The starting design was a 78-residue minibinder that lay along an exposed strand of its target, a DUF4232 domain-containing protein from Micrococcaceae. Its first strand paired with that strand through backbone hydrogen bonds, its second strand covered neighbouring side chains, and its helices rested around a target loop.

Target sequence: MKLNLTNKGSDPCILRGYPGVSLVAEATGAPIGAPAARDDSAGVVDVLLAPGQTGTAVLRYTQARNYQGCAPVDAAGYRIYPPEDTDSLFIPEPTTACSNADITLLSIGAFQPA

Starting binder sequence: DGPEAEGRYRLELERPDGRRLIVEYRRRGRISRRRMALILAYFERNRDNPEMRAQLEELRRRRGAPYARIYDAVYLNQ

This is the structural model for those sequences.
Amino acid sequence: MKLNLTNKGSDPCILRGYPGVSLVAEATGAPIGAPAARDDSAGVVDVLLAPGQTGTAVLRYTQARNYQGCAPVDAAGYRIYPPEDTDSLFIPEPTTACSNADITLLSIGAFQPA
Amino acid sequence: DGPEAEGRYRLELERPDGRRLIVEYRRRGRISRRRMALILAYFERNRDNPEMRAQLEELRRRRGAPYARIYDAVYLNQ
Repeated sequence: MKLNLTNKGSDPCILRGYPGVSLVAEATGAPIGAPAARDDSAGVVDVLLAPGQTGTAVLRYTQARNYQGCAPVDAAGYRIYPPEDTDSLFIPEPTTACSNADITLLSIGAFQPA
Repeated sequence: DGPEAEGRYRLELERPDGRRLIVEYRRRGRISRRRMALILAYFERNRDNPEMRAQLEELRRRRGAPYARIYDAVYLNQ
């Protein structure tokens, strides 16, 4: 999966670092289990987004059924924090989460130029 | 602190099957001095690109003084 972030405004912005990603049972709910682990295989860079430009971060979900110790919980979707942002967004996408904090289903890369 | 801005953004989750899930959102606040410095460095690095110069000229026209100062620093060596 890819998270594509587009600047729809009139001022340029710098996109840098990792979004926060968690699975949640509802749009306003607490995270289920562990948040996405950072995948540092691509380096952290400054990505300038002029108006209309897009940056991309790679999101991977590993199926919960691949983990024998998983305590499965139905998630309604993803909670996403853009880098350096204190406010979250919700994307509805039903999937299976693990309530176990020691199981990491998600990995997230740093934002790169599109 | 830098100028007041209203940021508009589109976040898209692009799935392997080609489905796209879209959220549009806004953020208000000041553009930090760090962010302004990074913007300056970007335009300086791309000073020979005519498209980038045109973008900065449009920003200067639409947003005023902070981008006018960046333009002067990049192209007038000030």

Nothing was measured in a lab: the structures were computed, and each effect was judged by how the modelled interface scored. Every step made substitutions in the incumbent, the best design up to that point, and was compared with it.

The first step put tryptophan in place of Glu12, a first-strand binder residue that hydrogen-bonded to target Asn4 through both backbone and side chain. Predicted affinity fell. Tryptophan kept the backbone pairing and leaned on Asn4, but binder Glu14 lost its side-chain contacts with target Lys2 and Asn4, suggesting that the bulky ring disturbed its neighbours.

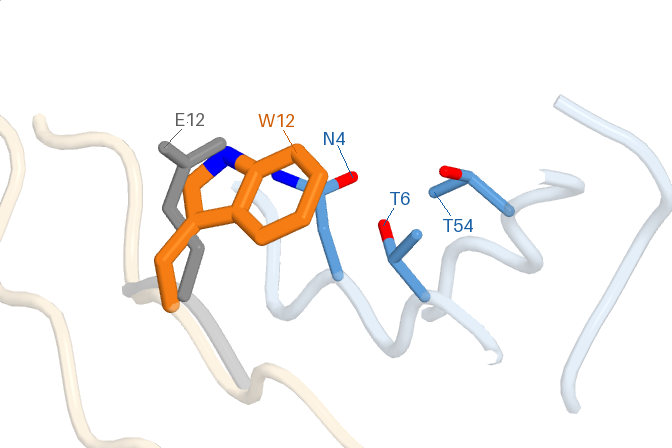
Tryptophan in place of Glu12 near target Asn4, Thr6 and Thr54, with the old side chain gray, the new one orange and target residues blue. Only one of the repeated predictions is pictured each time, with dashes for its possible hydrogen bonds; a bond that most other predictions lack is treated as absent in the text.

Next came phenylalanine in place of Tyr9 and glutamate in place of Arg10. The tyrosine had touched target Leu5, while the arginine paired with target Thr6 and lay against Lys8. This variant was a poorer predicted binder. Phe9 additionally reached target Asn7 and Cys13, and Glu10 kept the arginine's contacts. Binder Arg27 let go of target Asp87, but this step alone could not assign blame to either substitution.

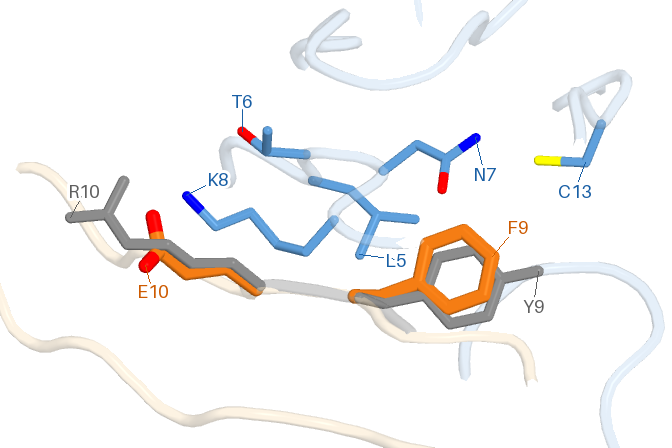
Phenylalanine in place of Tyr9 and glutamate in place of Arg10, near target Leu5, Thr6, Asn7, Lys8 and Cys13.

On the binder's second strand, tyrosine was tried in place of Leu21, which rested on target Ile91 and Glu93. Predicted binding was about the same, and leucine stayed. The ring covered target Ile91 and Pro92, while binder Arg19 lost its salt bridge to Glu93. Either side chain apparently offered Ile91 enough nonpolar surface.

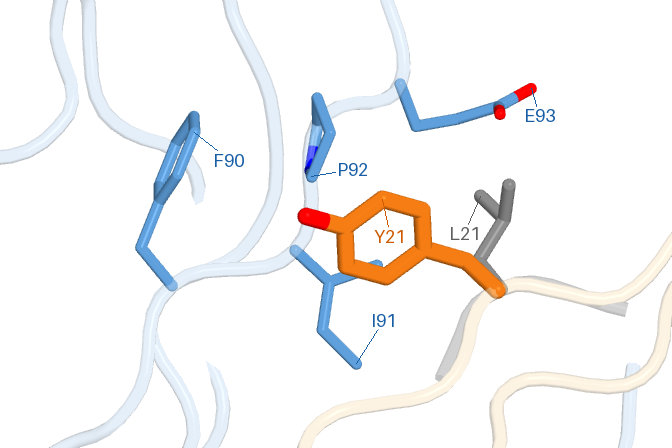
Tyrosine in place of Leu21, near target Phe90, Ile91, Pro92 and Glu93.

The fourth step combined aspartate in place of Glu12, the partner of target Asn4, with glutamate in place of Arg15, which formed a salt bridge with target Glu93. The pair was predicted to diminish binding. The shorter Asp12 made no side-chain hydrogen bond to Asn4, and Glu15 touched target Met1 while bringing a negative charge close to Glu93. Repulsion plausibly contributed, though the two effects were not separated.

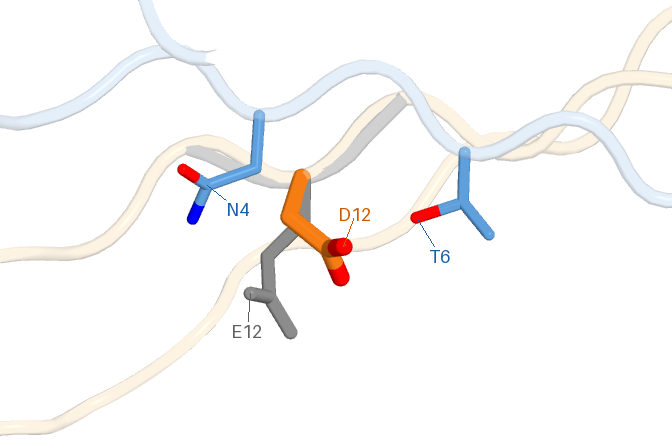
Aspartate in place of Glu12, near target Asn4 and Thr6.

Aspartate then went in place of Glu14, and lysine in place of Arg34. The glutamate had paired with target Lys2 and hydrogen-bonded to Asn4; the arginine had no lasting target contact. Predicted affinity hardly moved, so neither was adopted. Asp14 preserved the hydrogen bonds and Lys34 stayed free of the target, which probably explained the tolerance.

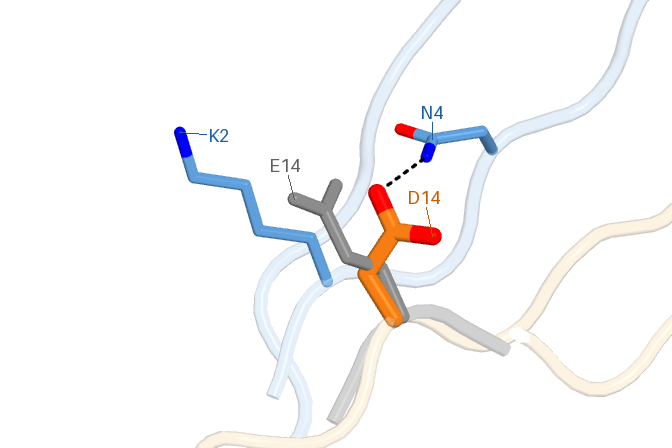
Aspartate in place of Glu14, near target Lys2 and Asn4.

Threonine in place of Arg8 altered a residue that paired with the backbone of target Lys8 and Gly9, lay against Lys8 and gave its backbone a further hydrogen bond. The result was inferior by the score. Threonine retained the pairing and packing but lost the extra bond, and may have been too short to make up for it with other contact.

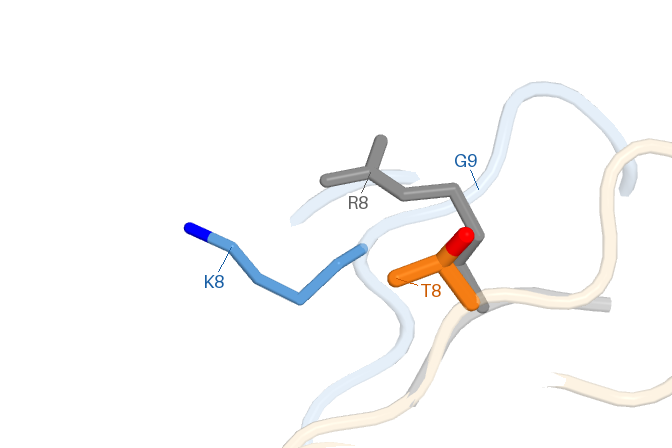
Threonine in place of Arg8, near target Lys8 and Gly9.

In the binder's second helix, glutamate in place of Arg63 reversed the charge of a residue salt-bridged to target Asp11. The variant was predicted to bind about as well as the incumbent, which remained. Glu63 sat near the like-charged Asp11, and binder Tyr67 lost its hydrogen bond to that residue. The bridge seemed to be worth little, as is common for charge pairs that water can reach.

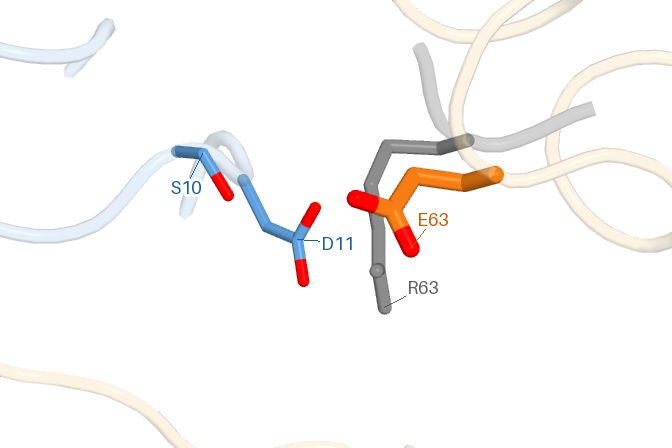
Glutamate in place of Arg63, near target Ser10 and Asp11.

The eighth step placed glutamate at two sites, in place of Leu13 and of Arg62. The leucine had nestled among target Met1, Leu3, Tyr78 and Ile91, and the arginine had touched target Ser10. Predicted affinity fell sharply. The binder could not be placed reliably, so there were no new contacts to read. Forcing a charge into the leucine's hydrophobic pocket was the likelier cause, although it was not tested alone.

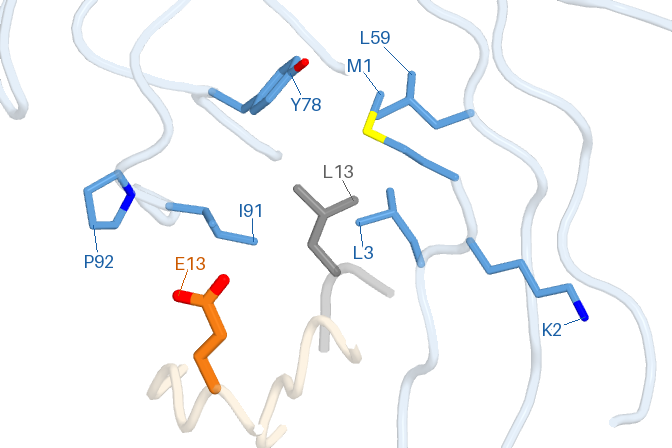
Glutamate in place of Leu13, with the variant laid onto the earlier pose, near target Met1, Leu3, Tyr78 and Ile91.

Glutamine in place of Glu12 removed the charge from the side chain that hydrogen-bonded to target Asn4. Predicted binding was essentially unchanged, and glutamate stayed. Glutamine kept only the backbone pairing. Neither the charge nor the side-chain bond therefore looked essential, and the slender shape common to both residues may have mattered more.

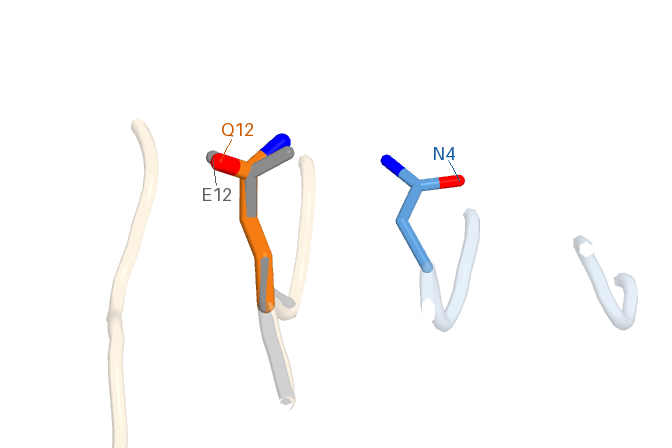
Glutamine in place of Glu12, beside target Asn4.

Valine was then put in place of Tyr25, whose ring spanned target Leu5, Pro82 and Leu89. This design was predicted to bind worse. Valine reached only Leu89, and nearby binder Arg27 lost its salt bridge to target Asp85 and its hydrogen bond to the Asp87 backbone. The smaller side chain probably left a hydrophobic patch underfilled.

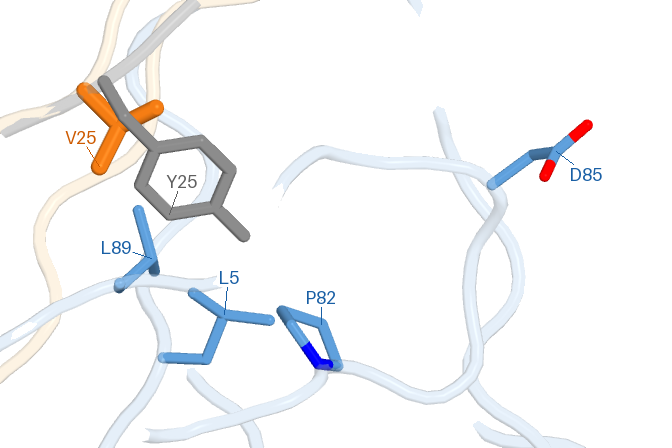
Valine in place of Tyr25, near target Leu5, Pro82, Asp85 and Leu89.

The following step paired leucine in place of Ile31 with glutamate in place of Ile39. These isoleucines had rested on target Asp11 and Pro12, respectively. The variant was a far poorer predicted binder. Neither new residue held a steady contact, and the binder shifted on the target. A carboxylate is a poor partner for proline's nonpolar ring, though the altered branching at position 31 could also have contributed.

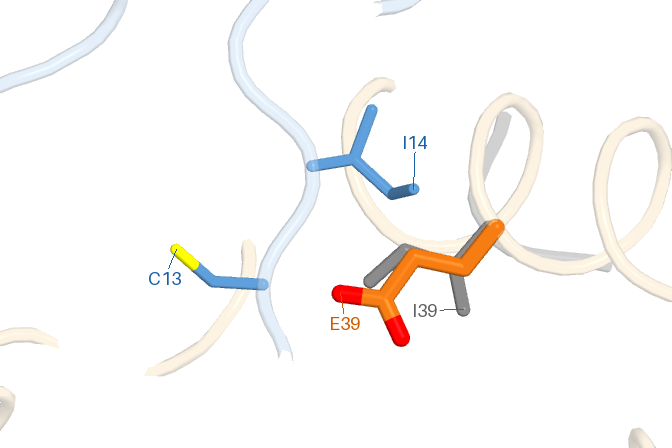
Glutamate in place of Ile39, with the old binder laid onto the new pose, near target Cys13 and Ile14.

Back on the first strand, glutamate went in place of Arg8 and serine in place of Leu11. The arginine had paired with target Lys8 and Gly9, while the leucine sat among target Leu3, Leu5, Ile80, Leu89 and Ile91. Together the substitutions were predicted to diminish binding greatly, and no trustworthy arrangement of the complex emerged. Small, polar serine presumably could not fill the leucine's pocket, and losing the arginine may have added to the cost.

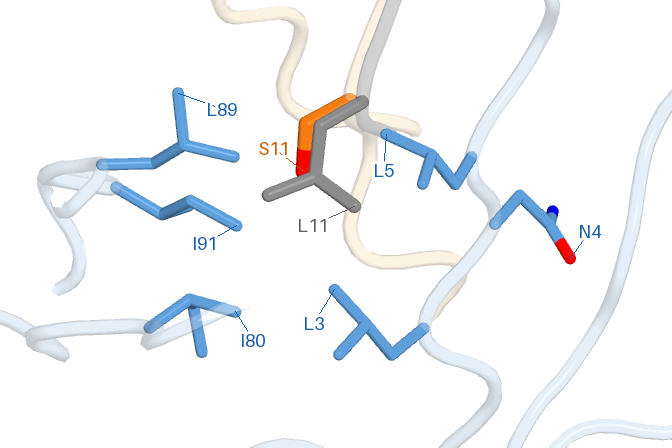
Serine in place of Leu11, near target Leu3, Leu5, Ile80, Leu89 and Ile91.

Phenylalanine in place of Tyr9, the neighbour of target Leu5, was next tried alone. It was roughly level with the incumbent by the score and was not kept. The ring again touched target Leu5, Asn7 and Cys13. The hydroxyl thus seemed dispensable, pointing to glutamate at binder position 10 as the likely liability in the second step.

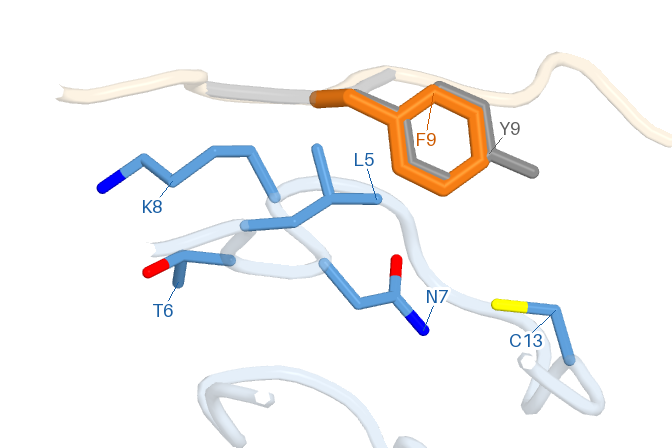
Phenylalanine in place of Tyr9, near target Leu5, Asn7 and Cys13.

Proline in place of Arg10 came with alanine in place of Val23. The arginine had paired with target Thr6 and touched Lys8; the valine only grazed target Leu89, Phe90 and Ile91. Predicted affinity dropped steeply. Pro10 kept a backbone bond to Thr6 and Ala23 touched Leu89, but binder Leu11 lost contact with target Leu3. Proline lacks an amide hydrogen and fits strands poorly, so it may have strained the pairing, while alanine may have loosened the packing.

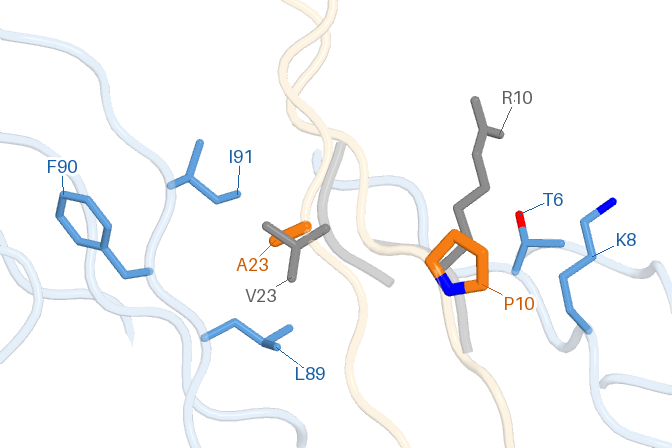
Proline in place of Arg10 and alanine in place of Val23, near target Thr6, Lys8, Leu89, Phe90 and Ile91.

The fifteenth step put phenylalanine in place of Gly7 and leucine in place of Glu44, neither of which had a steady target contact. The pair was predicted to boost binding and became the incumbent. Phe7 settled against target Cys13, whereas Leu44 stayed off the target. Added nonpolar contact was a plausible reason, but an effect of leucine on the binder's first helix could not be excluded.

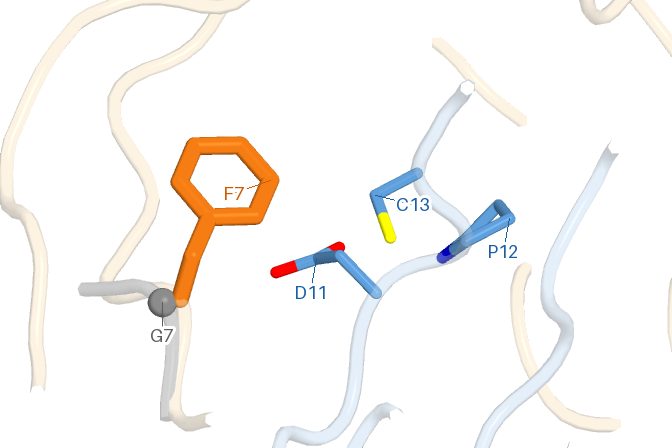
Phenylalanine in place of Gly7, near target Asp11, Pro12 and Cys13.

On that background, tyrosine went in place of Arg8, the partner of target Lys8 and Gly9, and methionine in place of Arg35, which only brushed target Ile14 and Glu84. Predicted affinity rose, and both were carried forward. Tyr8 kept the backbone pairing and lay against Lys8, while Met35 packed against target Cys13 and Ile14. Methionine probably suited that nonpolar patch, and tyrosine may have offered surface that threonine had lacked, but their shares were unresolved.

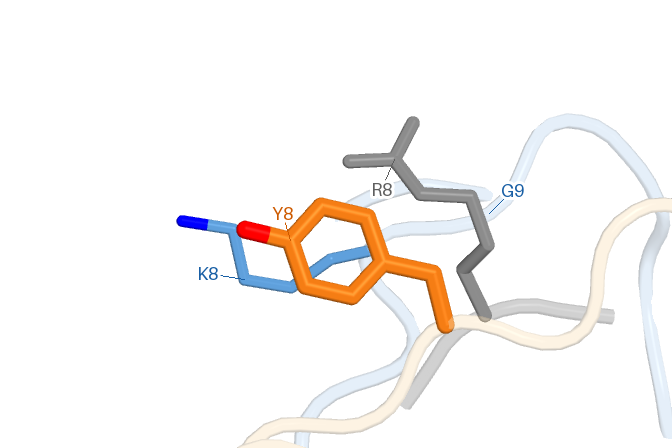
Tyrosine in place of Arg8, near target Lys8 and Gly9.

Isoleucine in place of Arg15 then removed one of the binder's salt bridges to target Glu93. The variant was superior by the score and took over as incumbent. Ile15 rested on target Met1, and binder Tyr25 gained a hydrogen bond to the backbone of target Asp87. Isoleucine favours strands, and it likely gave Met1 a hydrophobic partner without the repulsion that glutamate had brought here.

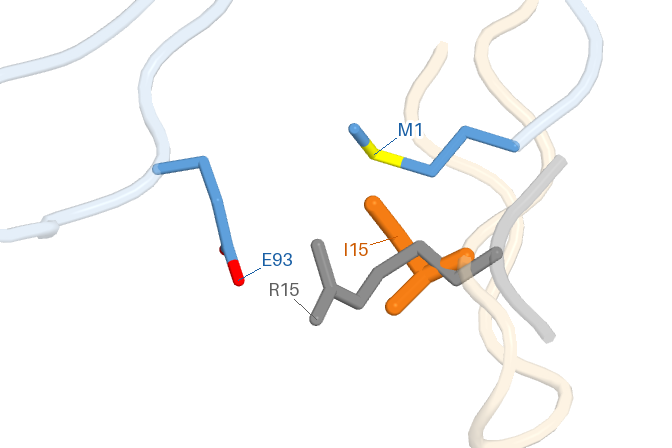
Isoleucine in place of Arg15, near target Met1 and Glu93.

Histidine in place of Glu12, still bonded to target Asn4, was combined with isoleucine in place of Met52, which scarcely reached target Leu48. The design was predicted to bind much worse. His12 hydrogen-bonded to Asn4 and packed against it, while Ile52 had no steady contact. Elsewhere, binder Phe7 and Tyr25 lost contacts with the target loop from Asp85 to Asp87. The contacts at the substituted sites did not explain so large a loss.

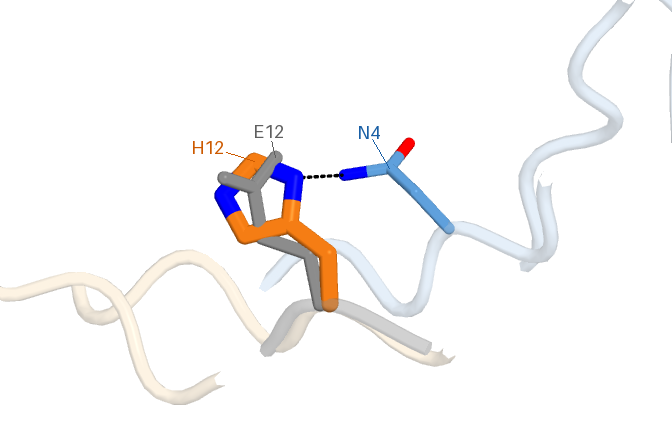
Histidine in place of Glu12, beside target Asn4.

Another step put serine in place of Tyr8, which lay along target Lys8, and asparagine in place of Leu21, which covered target Ile91 and Glu93. It was far inferior by the score. Ser8 kept the backbone pairing, and Asn21 hydrogen-bonded to target Pro92 and Glu93 but left Ile91. The new polar bonds probably could not repay the lost hydrophobic cover, and shrinking position 8 may also have hurt.

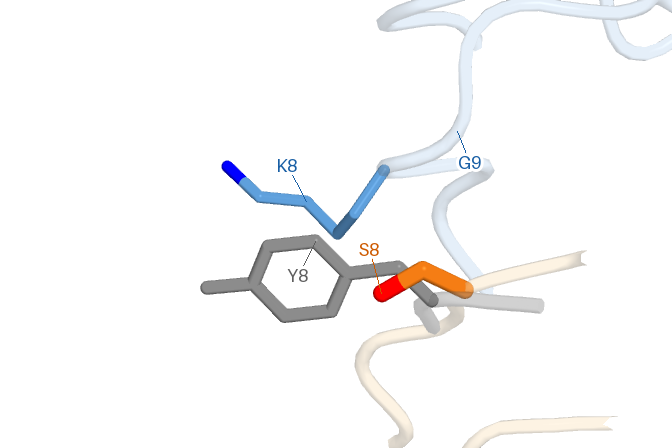
Serine in place of Tyr8, near target Lys8 and Gly9.

The best design overall came from the seventeenth step and carried Phe7, Tyr8, Ile15, Met35 and Leu44. It was predicted to bind far better than the starting design, and its interface was modelled with confidence. In that complex, binder Phe7 lay against target Asp85 rather than Cys13.

Final binder sequence: DGPEAEFYYRLELEIPDGRRLIVEYRRRGRISRRMMALILAYFLRNRDNPEMRAQLEELRRRRGAPYARIYDAVYLNQ

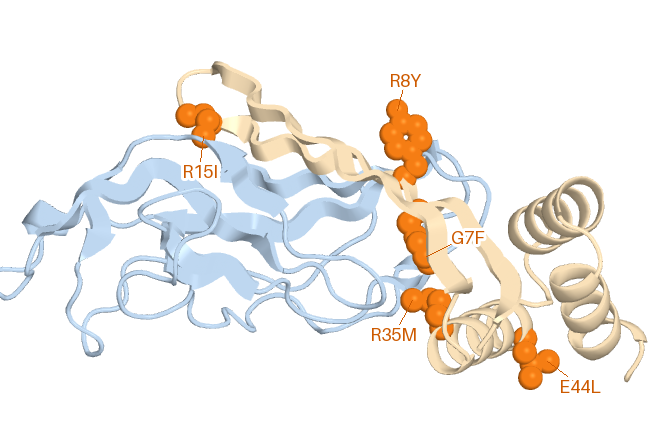
The whole final complex, with the target pale blue, the binder pale orange and side chains that differ from the start as orange spheres.

Against this target, the predictions favoured a binder strand whose positions 8, 10, 12 and 14 paired with the target backbone from Lys2 to Gly9. Binder Leu11 and Leu13 filled the hydrophobic surface around target Leu3 and Ile91, supported by leucine or tyrosine at position 21 and a large ring at 25. Binder position 8 did best with a large side chain, 12 with glutamate or glutamine, and 15 with hydrophobic isoleucine. Nonpolar residues at binder positions 7, 35 and 39 also appeared favoured, though only on the evidence of paired substitutions, while the salt bridges from positions 15 and 63 were dispensable. The predictions went against designs with polar or charged residues at binder positions 11, 13, 21 or 39, proline or glutamate at 10, a ring at 12, or a small side chain at 8 or 25.